# Nanobody mutations against a Vibrio cystatin domain-containing protein

The target is a cystatin domain-containing protein from Vibrio, possibly just one domain of it.

Target sequence: MKKLLAVAALATLSLAGCATQSEPKQATSPICQNKMLAGGWQVAEMTPEVEKAVATLMDRMNTASPLKQVNEVRSQVVNGTNYAIEIELENGEIWHAIVYRNIRGDYMIDSVAKQGKLCS

Its binding site combines a helical face (E51 to D59), a strand (K68 to V73) and loop residues including M46, P66, L67 and E90.

Starting nanobody: QVQLQESGGGLVQAGGSLRLSCAASGFISIFARDGWYRQAPGKEREFVAWIQLFDKTKYADSVKGRFTISRDNAKNTVYLQMNSLKPEDTAVYYCARRIPFLEYSETYWGQGTQVTVSS

The structures and binding outcomes here are all predictions, with no experimental data behind them. Numbering runs sequentially along each chain and follows no antibody scheme. All mutations fall in the nanobody's binding loops, CDR1 to CDR3. Each variant is made from, and compared with, the best design so far, called the template.

## Variant 1: L to F at position 102

In CDR3, L102 rests against target M46 and V70. What does a larger, aromatic side chain do here?

Prediction: The variant ranks about level, and the template stays. Phenylalanine keeps both contacts and adds target E45, E72 and V73, so touching more residues need not raise predicted affinity.

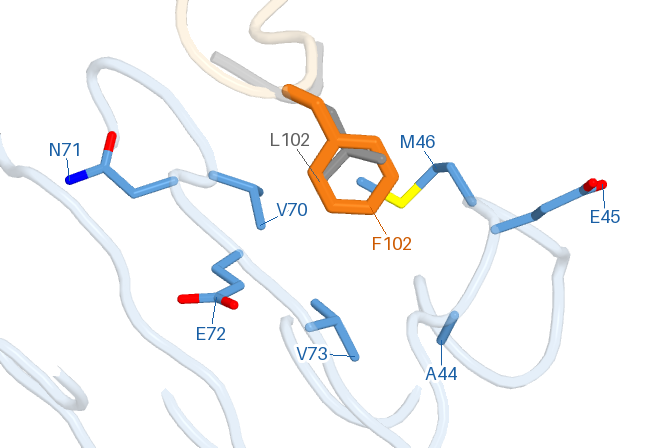
L to F at position 102, with the old side chain gray, the new one orange and target residues, including M46 and V70, blue. Here and below, any dashes link polar atoms that lie close in one sampled model; a bond that most other predictions lack is treated as absent in the text.

## Variant 2: F to Y at position 31 and R to T at position 33

In CDR1, F31 nestles among target E51, V54, A55 and L67, while R33 forms a salt bridge with target E90. How does changing both affect binding?

Prediction: A large predicted loss, with no reliable placement on the target. Threonine cannot supply the positive charge, and tyrosine's hydroxyl may suit a mostly nonpolar patch poorly, but the effects cannot be separated.

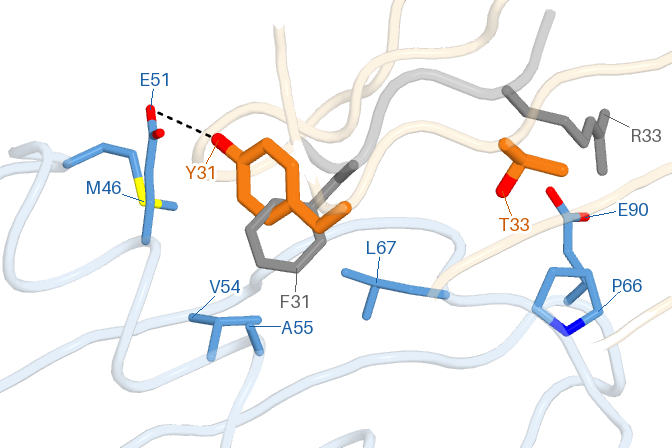
F to Y at position 31 and R to T at position 33, with target V54, L67 and E90.

## Variant 3: F to G at position 54

F54 of CDR2 lies against M58 and D59 on the target helix. What happens without its side chain?

Prediction: This is expected to be a far weaker binder, and its bound position is uncertain. Glycine probably gives up useful helix packing and may also loosen the loop.

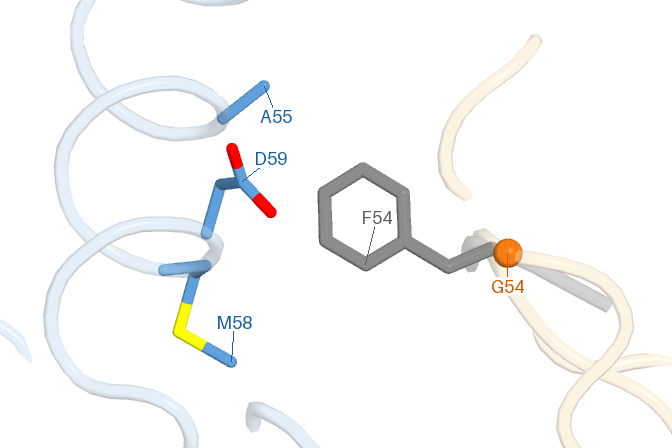
F to G at position 54, overlaid on the template's pose beside target A55, M58 and D59.

## Variant 4: P to S at position 100

The proline in CDR3 contacts target L67. How does a small polar residue compare?

Prediction: Predicted affinity decreases sharply, and no dependable complex emerges. Proline offers a nonpolar ring and a constrained backbone, and either could matter here.

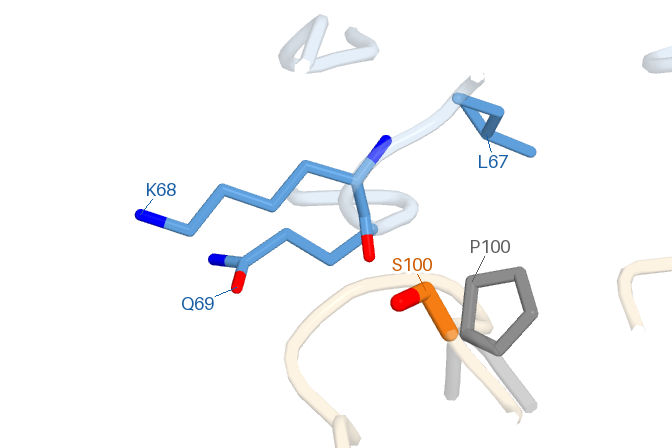
P to S at position 100, overlaid on the template's pose beside target L67, K68 and Q69.

## Variant 5: R to K at position 98 and Y to G at position 104

Within CDR3, R98 makes a salt bridge to target E90, and Y104 only grazes target Q69. What follows from mutating them together?

Prediction: The variant ranks far lower, with its binding geometry unresolved. Lysine keeps the charge but has less reach and fewer hydrogen-bonding options, while glycine may slacken the loop. Either mutation could be responsible.

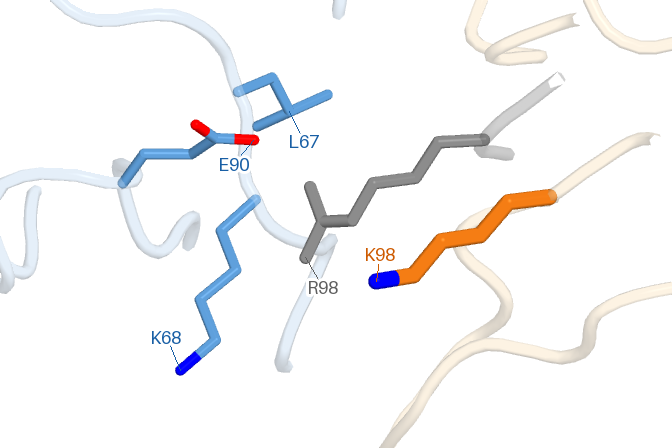
R to K at position 98, with target L67, K68 and E90.

## Variant 6: Y to E at position 104

Here the nanobody's Y104, with its glancing contact to target Q69, changes alone. What does an acidic replacement do?

Prediction: The mutation is predicted to impair binding, and the nanobody cannot be placed with confidence. So faint a contact hardly explains this; tyrosine may help support the loop.

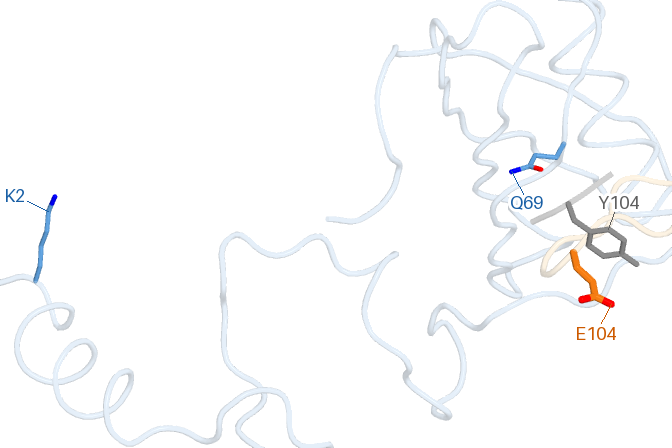
Y to E at position 104, with target K2 and Q69.

## Variant 7: S to Y at position 29

S29 of CDR1 just brushes target E51. How does a bulky ring fare in its place?

Prediction: A much weaker binder is expected. No trustworthy arrangement is available to show why, though crowding within CDR1 or against the helix is plausible.

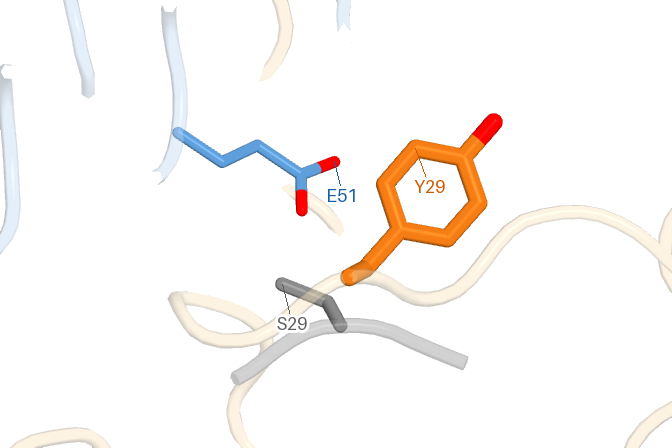
S to Y at position 29, beside target E51.

## Variant 8: F to Y at position 31 and Y to T at position 104

The nanobody's F31 touches the target's helix and L67, while its Y104 skims target Q69. Where does this combination rank?

Prediction: It ranks far lower and has no well-defined bound position. Both variants with tyrosine at 31 fare badly, which casts suspicion on it, but each carries a second mutation.

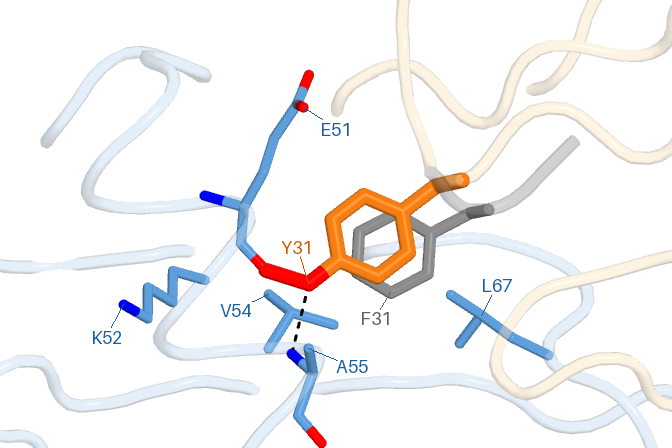
F to Y at position 31, with target E51, V54, A55 and L67.

## Variant 9: E to G at position 103

E103 of CDR3 uses its backbone to hydrogen-bond with target Q69 and the backbone of V70. What does removing the side chain do?

Prediction: Predicted affinity increases, and this variant becomes the template. The bond to V70 persists, while that to Q69 drops out. Elsewhere, nanobody R33 meets target P66, nanobody K56 hydrogen-bonds to target N62, and nanobody L102 reaches target E72. Glycine may let the loop settle along the strand, and shedding a negative charge may help at a site rich in glutamates.

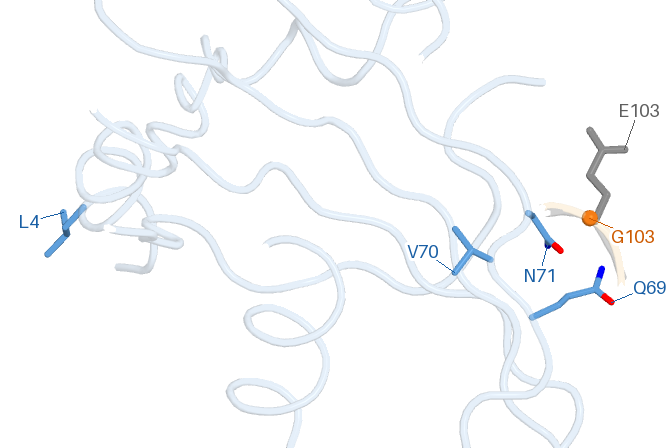
E to G at position 103, with target Q69, V70 and N71.

## Variant 10: F to L at position 31

The nanobody's F31 occupies the patch formed by target E51, V54, A55 and L67. How does a smaller hydrophobic residue compare?

Prediction: A predicted gain, carried forward into the template. Leucine touches the same residues. Nanobody S29 now hydrogen-bonds to target E51, and nanobody I30 and L102 reach target K52 and E45, respectively, although the bond to target N62 disappears. Leucine probably lets CDR1 sit closer to the helix while keeping the patch covered.

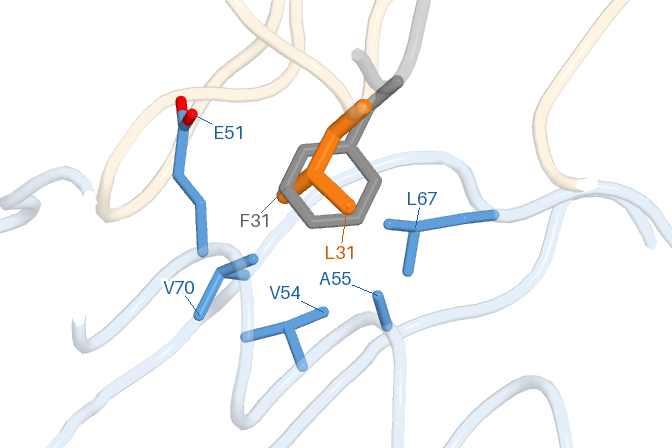
F to L at position 31, with target E51, V54, A55 and L67.

## Variant 11: L to E at position 102

The nanobody's L102 now lies across target E45, M46, V70 and E72. What is the effect of a charge here?

Prediction: The variant is expected to be a weaker binder. Glutamate retains only target E45 and M46. It likely covers the nonpolar surface poorly and is repelled by the neighbouring acids.

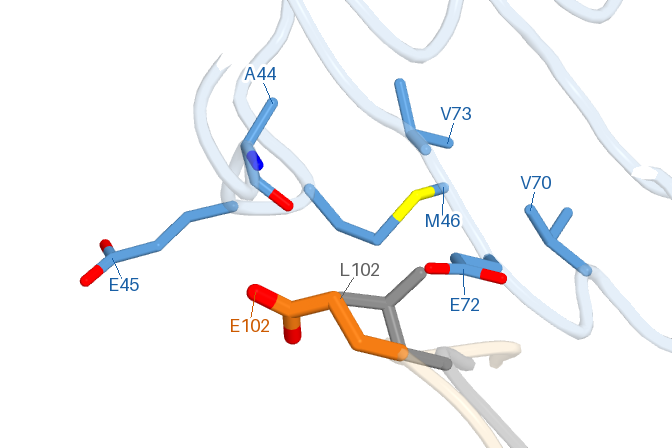
L to E at position 102, with target E45, M46, V70 and E72.

## Variant 12: Q to S at position 52 and F to Y at position 54

In CDR2, Q52 leans on target P66, and F54 now contacts target A55 and D59. What comes of shortening one and adding a hydroxyl to the other?

Prediction: Predicted affinity is essentially unchanged, so the template stands. Serine makes no consistent contact, while tyrosine preserves the ring's packing and hydrogen-bonds to the backbone of target A55. The mutations may each be neutral, or may cancel.

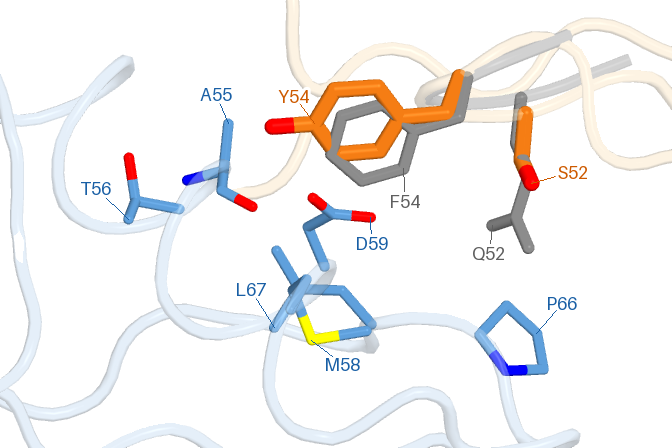
Q to S at position 52 and F to Y at position 54, with target A55, D59 and P66.

## Variant 13: P to E at position 100

The template's P100 sits against target L67 and Q69. How does glutamate behave there?

Prediction: A predicted loss. Glutamate only skims target K68, Q69 and V70. Nanobody R33 and Q52 gain hydrogen bonds to the backbone of target L67, but nanobody R98 loses its salt bridge and CDR1 loses contacts with target K52 and A55. Such scattered effects suggest that proline helps position the wider interface.

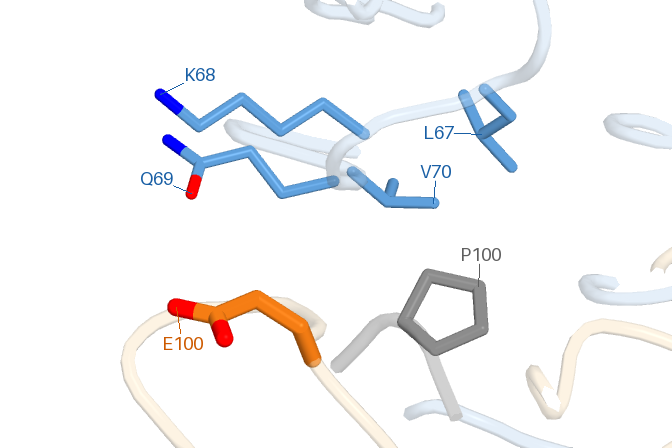
P to E at position 100, with target L67, K68, Q69 and V70.

## Variant 14: F to L at position 101

F101 of CDR3 pairs its backbone with that of target V70. Does the choice of side chain matter?

Prediction: The ranking hardly moves, and the template is retained. Leucine makes the same hydrogen bond, consistent with a position that works mainly through its backbone.

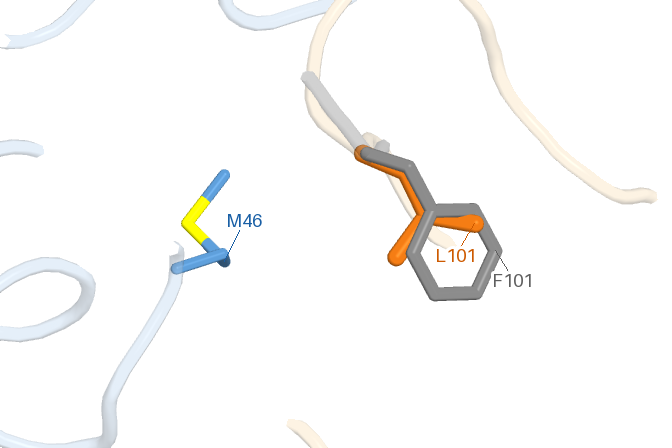
F to L at position 101, near target M46.

## Variant 15: I to Q at position 30

I30 of CDR1 contacts target E51 and K52, and its backbone hydrogen-bonds to E51. What does a polar amide change?

Prediction: Binding is expected to be similar, and the mutation is not kept. Glutamine holds those contacts and adds a hydrogen bond to the backbone of target P48, while nanobody K56 regains target N62. The new bonds may merely replace bonds to water.

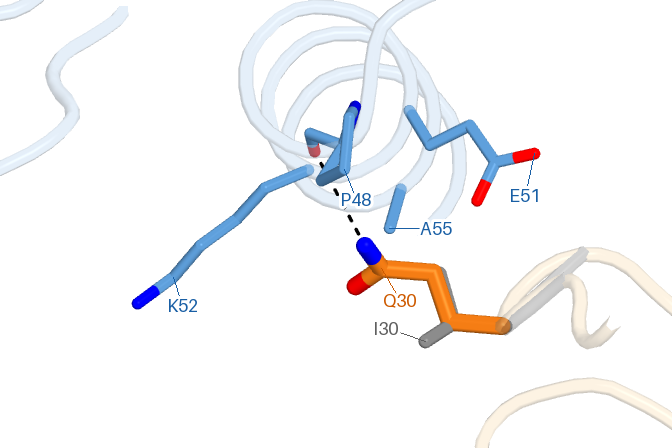
I to Q at position 30, with target P48, E51 and K52.

## Variant 16: Q to G at position 52 and F to L at position 101

Nanobody Q52 touches target P66, and nanobody F101 shares a backbone hydrogen bond with target V70. How do these mutations fare together?

Prediction: The variant ranks higher and becomes the template. Glycine has no lasting target contact, and leucine keeps the backbone bond. Nanobody R33 gains a hydrogen bond to the backbone of target L67, and nanobody P100 reaches target K68. Since leucine alone is neutral, glycine probably makes the difference, perhaps by freeing space, though it may need leucine alongside it.

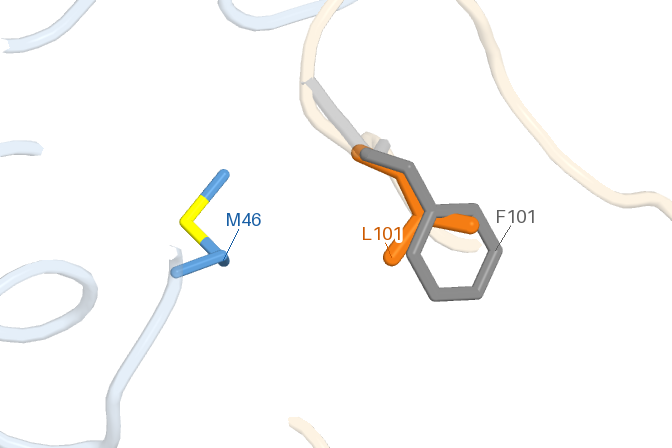
F to L at position 101 in the paired variant, near target M46.

## Variant 17: R to F at position 33

The nanobody's R33 lies against target P66 and E90, forms a salt bridge with E90 and hydrogen-bonds to the backbone of target L67. What happens with an aromatic ring instead?

Prediction: Predicted affinity decreases, and arginine stays. Phenylalanine makes only marginal contact with target L67, and nanobody G103 loses a backbone bond to target Q69 that is present in the template. The likely cause is that the ring supplies neither charge nor hydrogen bonds.

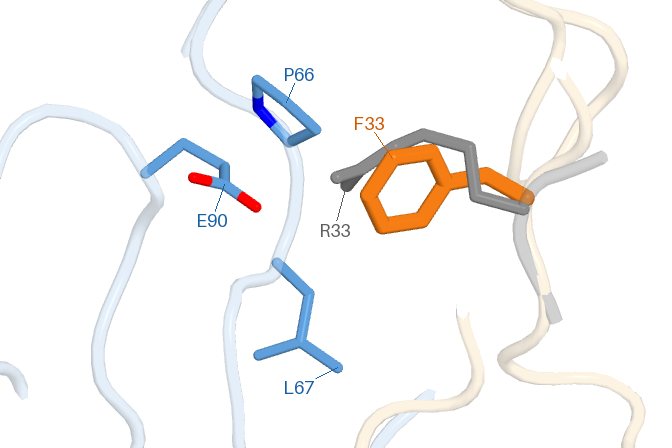
R to F at position 33, with target P66, L67 and E90.

## The best design

Variant 16 is the overall best and is expected to be a far stronger binder than the start, with a confidently modelled interface. It carries F to L at position 31, Q to G at position 52, F to L at position 101 and E to G at position 103.

Final sequence: QVQLQESGGGLVQAGGSLRLSCAASGFISILARDGWYRQAPGKEREFVAWIGLFDKTKYADSVKGRFTISRDNAKNTVYLQMNSLKPEDTAVYYCARRIPLLGYSETYWGQGTQVTVSS

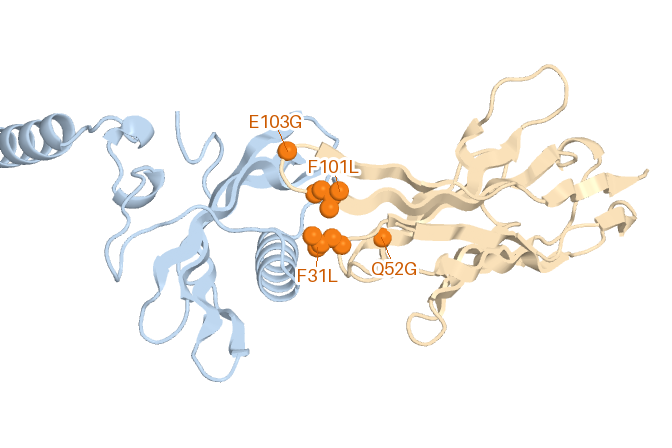
The final complex, with the target pale blue, the nanobody pale orange and side chains that differ from the start as orange spheres.

## What this target wants from a binder

Against the target helix, the predictions favor leucine at nanobody position 31 and an aromatic ring at 54. Facing target E90, they favor arginine at 33 and probably at 98, which is never changed alone. Along the target strand, they favor proline at 100, leucine or phenylalanine at 102, and backbone pairing with target V70 from positions 101 and 103. Glycine suits 103, and also 52 when accompanied by leucine at 101.

The predictions argue against glutamate at 100, 102, 103 or 104, serine at 100, tyrosine at 29, phenylalanine at 33, glycine at 54 and, less certainly, tyrosine at 31. Extra contacts alone bring no assured predicted gain. What appears to count is well-fitting nonpolar side chains, positive charge beside target E90 and a CDR3 backbone able to lie along the strand.